# Reading a nanobody interface through its mutations

The surface this binder covers is a strand near the C-terminus of the target, together with nearby helices and loops. The target is UPF0102 protein I6B53_06580 from Actinomycetaceae, possibly a single domain of it, and the binder is a 116-residue nanobody. Every binding verdict here rests on predicted structures, so structures and outcomes alike are computed, not measured.

Target sequence: MQLSHRKALGRAGEEHAVALLKSAGYEVVQRNWRDGRRGELDIIAETPETTVVVEVRTRIGDLHGTPLESVDERKMRRLRGLAAAWAREHACKTHLRIDVMALTVPSTSRQEAVRQCEAGTVDLDSLGVHLQWIEALQ

Starting binder: QVQLQESGGGLVQPGGSLRLSCAASGDTSSINLEGWYRQSPGKQRELVATITRRGATVHVYSVKGRFTISRENAKNAWYLQMNSLKPEDTGVYYCHAIRLGEPPSWGQGTQVTVSS

Here is the predicted structure of the unmutated complex.
């Protein structure tokens, strides 16, 4: 899969995650927030009681036997550092949580996923995307 | 290991209701996500609904407003209430659980048939 297709799929995954968060009662307050060259947070959303940083992973793969990999320690440490920086900059007073949303397009949908990426209109529901939303604690 | 057992499937007329139950046993404290999938004849297995550890729910568009996922933590069980059933809801329904770093856990499936 070409780099441009991976970027298109990633953008579609982020849009899908935003829609899911809104339907679950969250307000999305920030997207793609960068802390200089240290990194980027994908989505920041909140309820009155909680602020959640959502790391979005979007891929094409096998859903039946493949484990959902945990977020590796280095990545989690980086996410926590970025989340803390965001919280300081925005005077965040609510409890902060880091979640992962893994969006997996079944391999049987690969050709259609590529076609949609090339057309510029990716609809993950039409591709049969599976959602794994893991609420991780900081 | 986690074992999942579905119940509640059956034959129902269009417009009817069914309630599916999934009972989990084994290492249930490590479950991160619970859900329901279905497989209609000639199609791939697809998501129906999921519920997160903190109780957030997601329902796919085709069932939104008709199906409701819920969970009873004290019993290590979750449910799918299915109302206003349509013939296109016919399929095998599987309960599903995720534990990070482990293969997904699946039940054996329960048949739901909606026909006049």
């Amino acid at each position: 899969m070409q780099l441009s297709h991976r970027k298109a799929l990633g953008r579609a995954g982020e849009e899908h995650a935003v829609a899911l968060l809104k339907s679950a009662g969250y307000e999305v307050v920030q997207r793609n927030w960068r802390d200089g060259r240290r990194g980027e947070l994908d989505i920041i959303a909140e309820t009155p009681e909680t602020t959640v940083v959502v790391e979005v992973r979007t891929r094409i793969g096998d859903l039946h036997g493949t484990p959902l990999e945990s977020v590796d320690e280095r990545k989690m440490r980086r996410l926590r550092g970025l989340a803390a920086a965001w919280a300081r900059e925005h005077a965040c007073k609510t409890h902060l949580r880091i979640d992962v949303m893994a969006l997996t397009v079944p391999s049987t949908s690969r050709q259609e996923a590529v076609r949609q990426c090339e057309a510029g209109t990716v609809d993950l529901d039409s591709l049969g995307v599976h959602l794994q939303w893991i609420e991780a604690l900081q | 290991q986690v074992q999942l057992q579905e119940s509640g499937g059956g034959l129902v007329q269009p417009g009817g209701s069914l309630r599916l139950s999934c009972a989990a046993s084994g290492d249930t404290s490590s479950i991160n996500l619970e859900g329901w999938y279905r497989q209609s004849p000639g199609k791939q297995r697809e998501l129906v609904a999921t519920i997160t550890r903190r109780g957030a729910t997601v329902h796919v568009y085709s069932v939104k407003g008709r199906f409701t996922i819920s969970r009873e933590n004290a019993k290590n069980a979750w449910y799918l209430q299915m109302n206003s059933l349509k013939p296109e809801d016919t399929g095998v329904y599987y309960c599903h659980a995720i534990r990070l770093g482990e293969p997904p856990s699946w039940g054996q499936g329960t048949q739901v048939t909606v026909s006049s």

Numbering runs sequentially along each chain, not by an antibody scheme. At the outset, the binder's CDR loops and some framework residues lie along the target strand from His130 to Glu135, with CDR3 reaching target Gly65, Pro67 and Leu68. Each round mutates the running best and is compared with it.

## Round 1

Binder Leu33, in CDR1, packs against target Gln132. Would L33Q disrupt binding to the target?

Prediction: No, it greatly enhances binding, and this variant becomes the running best.

Gln33 hydrogen-bonds to the backbone of target Leu131 and Trp133. Its amide can both donate and accept hydrogen bonds, which probably suits exposed strand backbone better than leucine's hydrocarbon. Binder Leu47 gains packing on target Leu131 and the backbone of binder His59 bonds to target Ser23, while contacts with target Leu68 are lost.

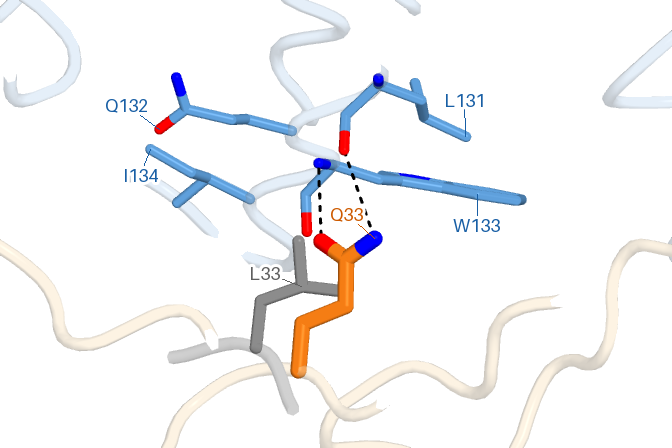
L33Q beside target Leu131, Gln132 and Trp133, with the old side chain gray, the new one orange and target residues blue. In every panel, a dashed line is a polar contact in that particular model; some don't hold up in repeat predictions, and the text doesn't count them.

## Round 2

In CDR2, Arg54 lies near the like-charged target Arg97, packs on target Glu135 and bonds to it through its backbone, while Ala56 rests on target Trp133. CDR3's Gly101 grazes target Pro67. Can you tell whether R54N+A56I+G101D damages the interface?

Prediction: Yes, binding likely suffers badly.

No reliable binding arrangement emerges. Removing a possible charge repulsion is not enough in this combination, and no single mutation can be blamed.

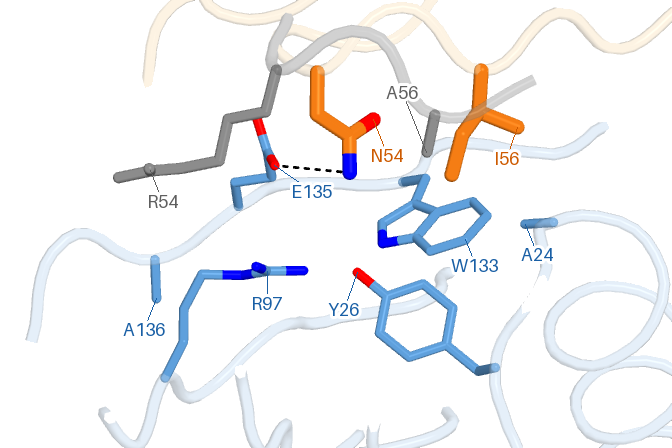
R54N and A56I with target Arg97, Trp133 and Glu135.

## Round 3

Binder Ala56 sits on target Trp133, and CDR3's Gly101 and Glu102 brush target Pro67. Would A56H+G101E+E102L be a step backward?

Prediction: Yes, binding worsens sharply.

His56 packs on target Ala24, Tyr26 and Trp133 and hydrogen-bonds to Tyr26, while the new CDR3 residues make only glancing contact. Binder His59 loses its bond to target Ser23. The larger ring may displace CDR2, so added contacts need not mean a better fit.

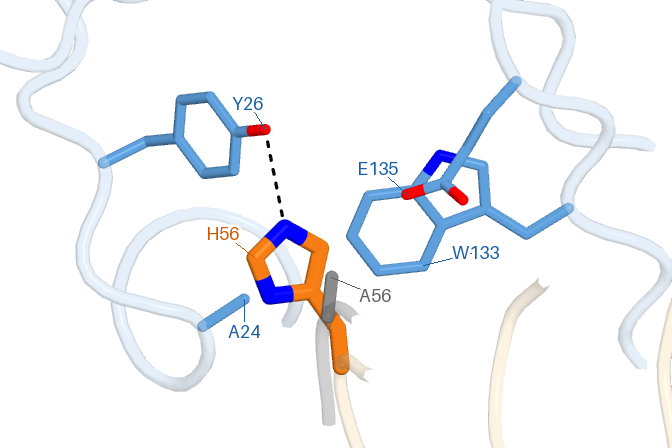
A56H among target Ala24, Tyr26 and Trp133.

## Round 4

CDR2's Thr52 packs on target Trp133 and Glu135 and hydrogen-bonds to the latter. Is T52N beneficial, detrimental or neutral?

Prediction: Strongly detrimental.

This mutation alone leaves the binder without a dependable placement. Asparagine is also polar, but it probably cannot reproduce threonine's compact pairing of a methyl for packing and a hydroxyl for bonding.

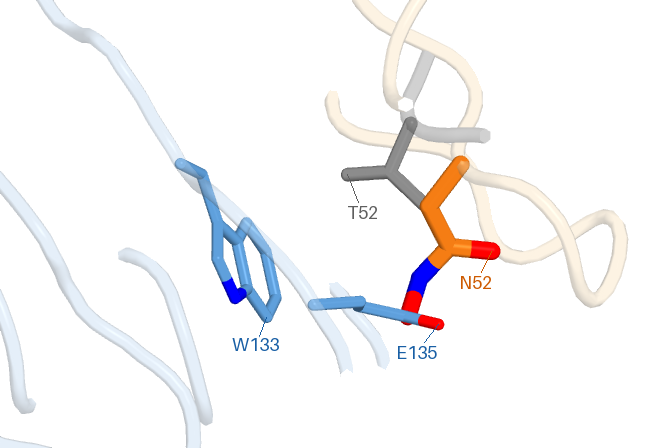
T52N next to target Trp133 and Glu135.

## Round 5

Binder Thr50 skims target Leu131, Thr52 engages target Trp133 and Glu135, and CDR3's Ile98 packs on target Gln132. Is T50I+T52I+I98L predicted to strengthen or weaken binding?

Prediction: It is expected to weaken it.

Ile50 and Leu98 pack on target Leu131 and Gln132 respectively. Ile52 keeps threonine's packing but cannot hydrogen-bond to target Glu135, and binder Arg53 loses its backbone bond there too. Those losses plausibly outweigh the added hydrophobic contact.

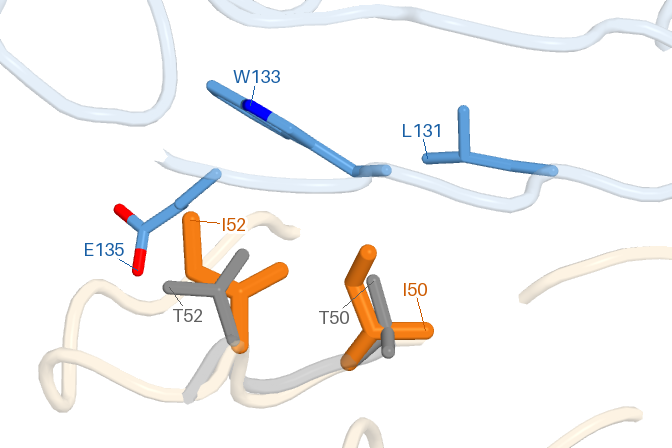
T52I and T50I with target Leu131, Trp133 and Glu135.

## Round 6

Binder Arg53 bonds to target Glu135 through its backbone, Ala56 touches target Trp133, and CDR3's Leu100 packs on target Ile134. Does R53K+A56G+L100I leave binding increased, decreased or unchanged?

Prediction: Decreased.

Lys53 and Ile100 preserve their predecessors' contacts, but Gly56 has no stable partner. The missing methyl and a floppier CDR2 are possible causes, though neither is tested separately.

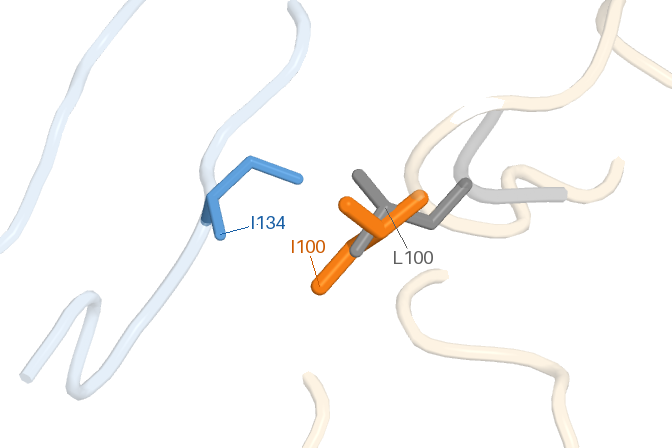
L100I beside target Ile134.

## Round 7

Binder Gln33 hydrogen-bonds to the backbone of target Leu131 and Trp133. Would Q33Y disrupt binding?

Prediction: Yes, binding is severely disrupted.

The modelled complex has no trustworthy arrangement. Tyrosine has a hydroxyl, but its bulky, rigid ring probably cannot fit against the strand or copy the amide's bonding geometry.

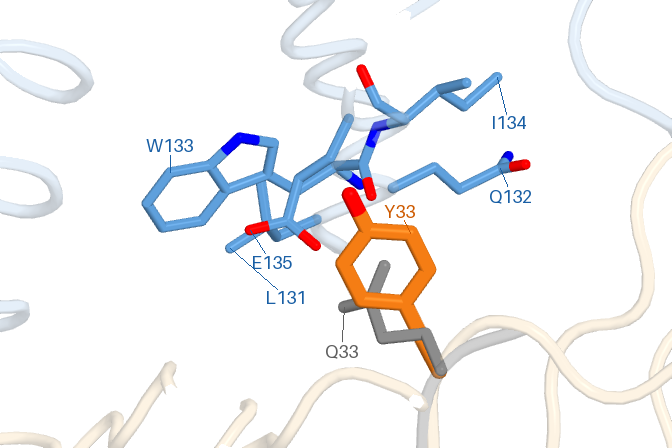
Q33Y laid onto the earlier design's pose, near target Leu131, Gln132 and Trp133.

## Round 8

Binder Gln33 bonds to the target strand, whereas CDR1's Glu34 and CDR3's Arg99 make no lasting target contact. Can you tell whether Q33L+E34M+R99A harms the interface?

Prediction: Yes, binding likely suffers.

Leu33 packs on target Gln132 and Trp133 without the backbone bonds, and Met34 and Ala99 find no steady partners. Binder Asn32 gains contacts with target Ile134 and Glu135, but the His59 bond disappears. Given round 1, the return to leucine is the likeliest cause.

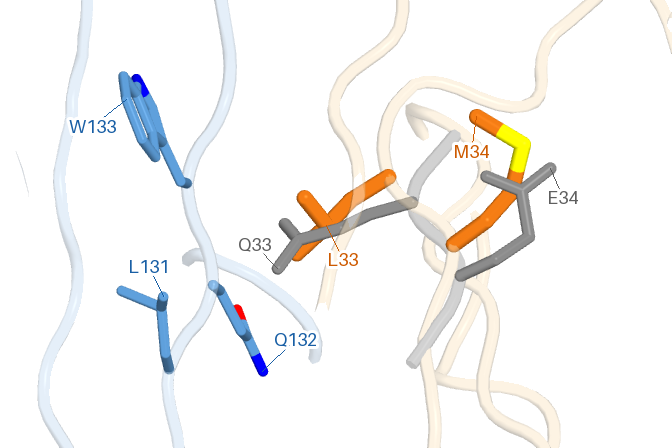
Q33L and E34M with target Leu131, Gln132 and Trp133.

## Round 9

CDR1's Asn32 lightly touches target Trp133, binder Arg54 lies against target Glu135, and binder Gly101 grazes target Pro67. Would N32I+R54Y+G101S set this binder back?

Prediction: Yes, binding worsens greatly.

No convincing complex forms in the model. Arg54 has the most contact to lose, which makes its replacement a suspect, but the other mutations may contribute.

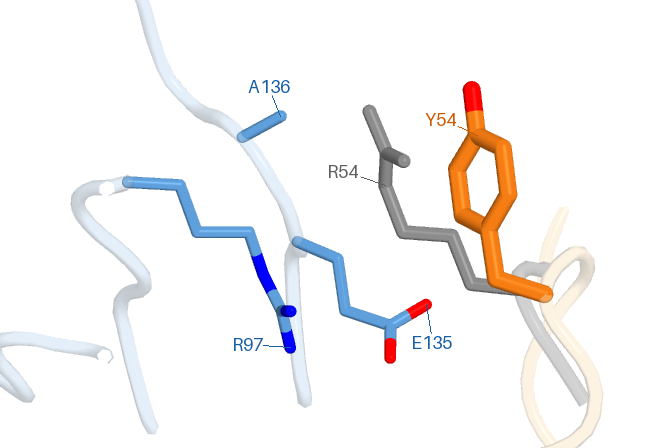
R54Y laid onto the earlier design's pose, near target Arg97, Glu135 and Ala136.

## Round 10

Binder Gln33 bonds to the target strand's backbone, Ile98 packs on target Gln132, and Gly101 brushes target Pro67. Which label fits Q33L+I98N+G101F: beneficial, detrimental or neutral?

Prediction: Detrimental, by a wide margin.

The binder's position becomes uncertain. Earlier Leu33 designs still dock, so the polar Asn98, the bulky Phe101 or both probably add to the cost of losing glutamine.

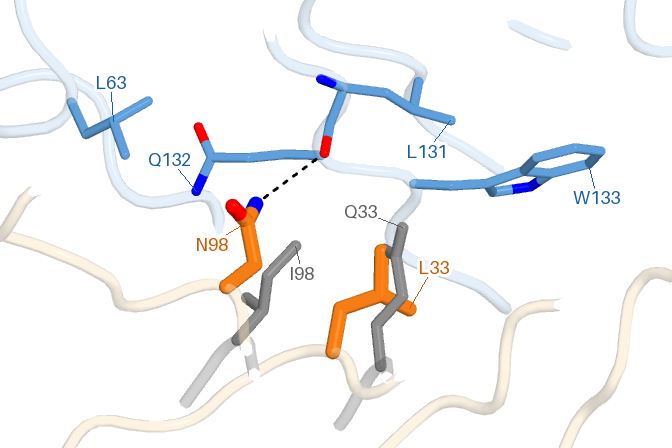
Q33L and I98N with target Leu131, Gln132 and Trp133.

## Round 11

CDR2's Val58 packs against target Trp133. Is V58G expected to strengthen or weaken binding?

Prediction: It should weaken it greatly.

The variant has no reliable docked position. Glycine removes a branched hydrophobic side chain from the tryptophan and frees the backbone, and either effect could unseat CDR2.

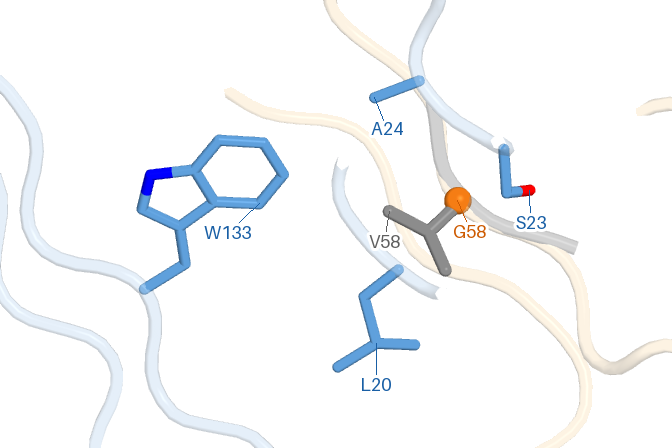
V58G laid onto the earlier design's pose, near target Leu20, Ala24 and Trp133.

## Round 12

CDR2's Thr57 only skims Ser23 and Ala24 on a target helix. Is binding increased, decreased or unchanged by T57D?

Prediction: Decreased.

Asp57 skims the same residues. Elsewhere, CDR1 gains packing on the strand, while binder His59 and Leu100 lose their contacts with target Ser23 and Ile134. The local contacts do not explain the decline, so the effect may be indirect.

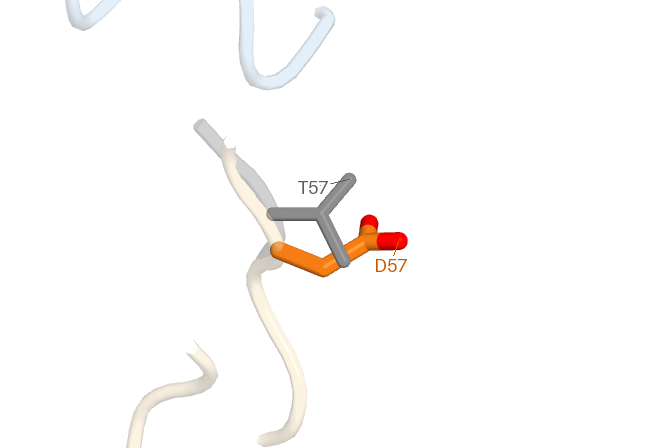
T57D, with no target residue close enough to be drawn.

## Round 13

Binder Thr52 and Arg54 both engage target Glu135, with Thr52 also on target Trp133, and CDR3's Pro104 grazes target Leu63. Would T52N+R54N+P104E disrupt binding?

Prediction: Yes, binding is heavily disrupted.

Asn54 hydrogen-bonds to target Glu135, but Asn52 merely brushes target Trp133 and Glu104 makes only light contacts. Binder Arg53, Ala56 and His59 also lose their interactions. Since T52N is so costly alone, it could account for the result.

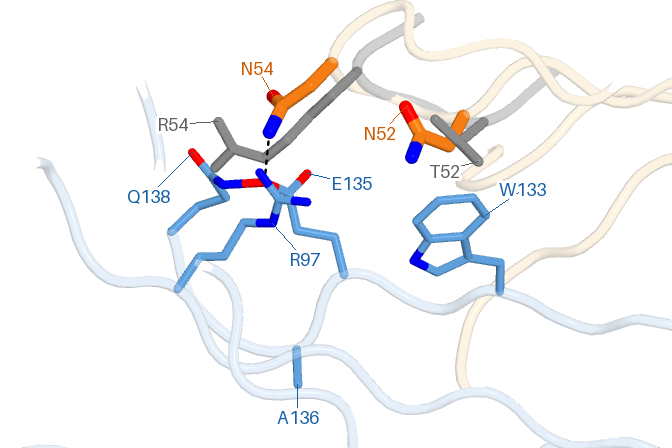
R54N and T52N with target Arg97, Trp133 and Glu135.

## Round 14

In CDR3, Arg99 has no steady partner, while Gly101 and Pro104 just reach target Pro67 and Leu63 respectively. Can you tell whether R99S+G101D+P104E damages the interface?

Prediction: No, it likely benefits binding, and all three mutations enter the running best.

Glu104 packs on target Leu63, Ser99 brushes target Pro67, and Asp101 brushes target Thr66 and Leu68. Binder Ala56 loses its packing on target Trp133. A more acidic CDR3 may settle better here, but these light contacts establish neither a mechanism nor which mutation helps. G101D and P104E also appear in poor variants, so a combination's failure need not condemn each member.

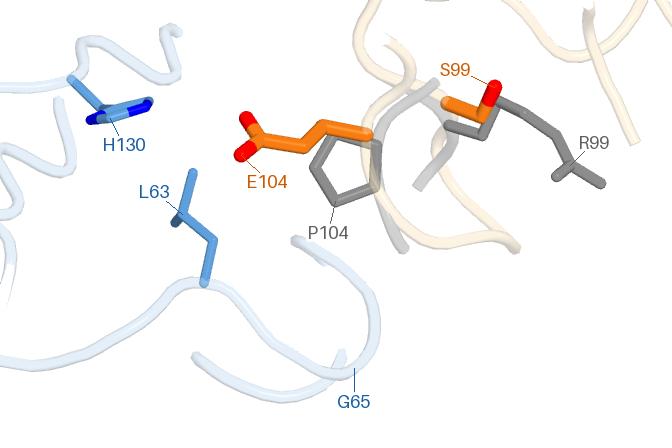
P104E and R99S with target Leu63, Gly65 and His130.

## Round 15

Binder Arg53 bonds through its backbone to target Glu135, Ala56 grazes target Ala24, Trp133 and Glu135, and Val58 packs on target Trp133. Would R53N+A56L+V58Q be a step backward?

Prediction: Yes, binding worsens markedly.

No dependable complex is predicted. A polar residue in place of Val58 may spoil the packing on tryptophan, and Leu56 may crowd the loop, but their effects cannot be separated from that of Asn53.

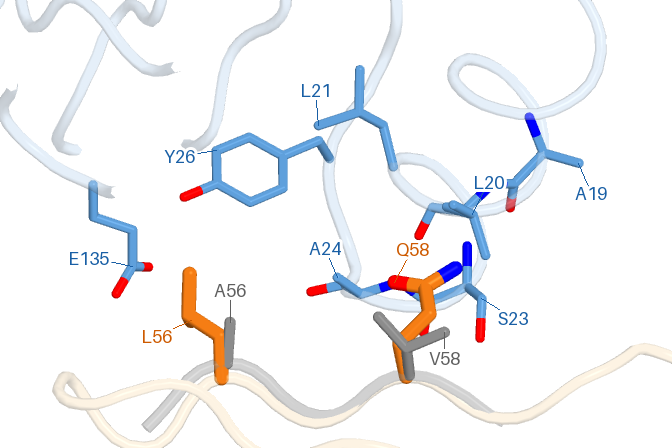
V58Q and A56L laid onto the earlier design's pose, near target Leu20, Ala24 and Tyr26.

## Round 16

Binder Arg54 packs on target Arg97 and Glu135, Ile98 packs on target Gln132, and Leu100 now bonds through its backbone to target Thr66. Choose one label for R54Q+I98Q+L100S: beneficial, detrimental or neutral.

Prediction: Highly detrimental.

The model cannot place the binder with confidence. Swapping hydrophobic CDR3 residues for polar ones while also altering CDR2 may loosen both loops at once.

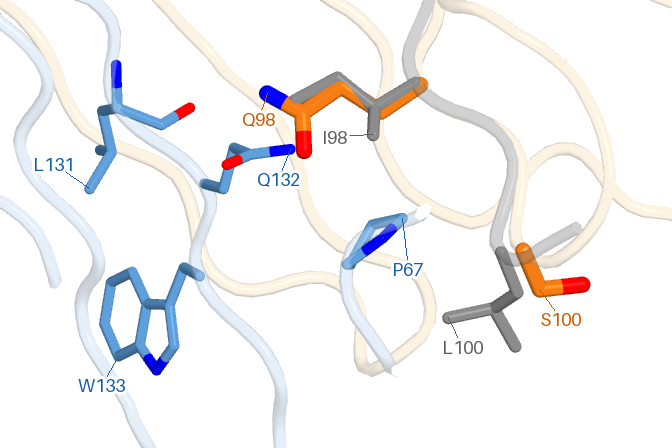
L100S and I98Q laid onto the earlier design's pose, near target Pro67, Gln132 and Trp133.

## Round 17

The backbone of binder Leu100 bonds to target Thr66, Asp101 brushes target Thr66 and Leu68, and Glu104 packs on target Leu63. Is L100A+D101F+E104P predicted to strengthen or weaken binding?

Prediction: It is expected to weaken it.

Ala100 and Phe101 pack on target Leu68, and Pro104 on target His64. The Thr66 bond is gone, as are both acidic side chains from round 14, and the new hydrophobic contacts apparently do not compensate.

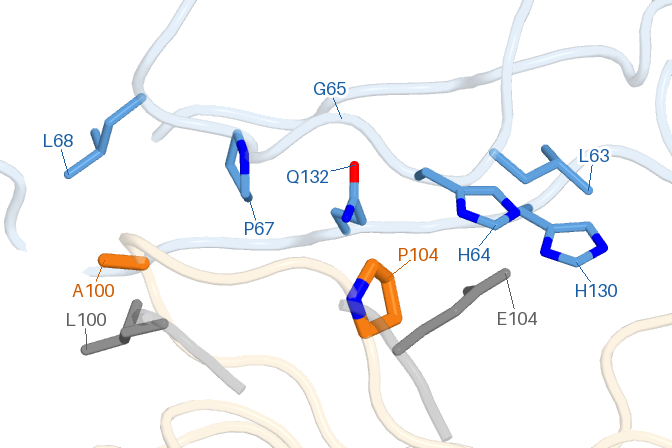
L100A and E104P with target Leu63, His64 and Leu68.

## What this target wants

The best design overall is that of round 14, carrying L33Q+R99S+G101D+P104E. Its modelled interface is confident, and its predicted binding is far better than the starting binder's.

Final binder: QVQLQESGGGLVQPGGSLRLSCAASGDTSSINQEGWYRQSPGKQRELVATITRRGATVHVYSVKGRFTISRENAKNAWYLQMNSLKPEDTGVYYCHAISLDEPESWGQGTQVTVSS

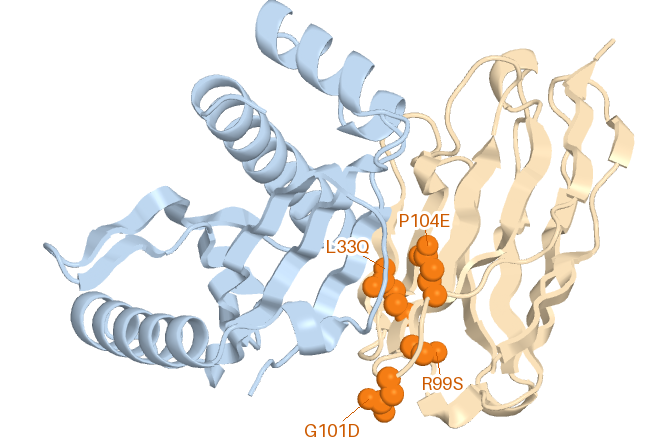
The final complex, with the target pale blue, the binder pale orange and side chains that differ from the start as orange spheres.

The predictions favor a binder that grips the target strand from His130 to Glu135. Single mutations give the clearest guidance: glutamine at binder position 33 to bond with the strand's backbone, threonine at 52 to pack on target Trp133 and bond to Glu135, and a hydrophobic valine at 58 against that tryptophan. Binder framework residues Tyr37, Leu47 and Trp106 add contacts with target His130 and Leu131, though they are never varied.

On weaker evidence from combined mutations, the predictions favor keeping binder Arg53 and Arg54 by target Glu135, despite the nearby target Arg97, along with a small Ala56 and the hydrophobic Ile98 and Leu100. They also favor Ser99, Asp101 and Glu104 as a set in CDR3.

They disfavor leucine or tyrosine at binder position 33, asparagine at 52, aspartate at 57 and glycine at 58, as well as trading the interface's hydrogen bonds for extra hydrophobic packing.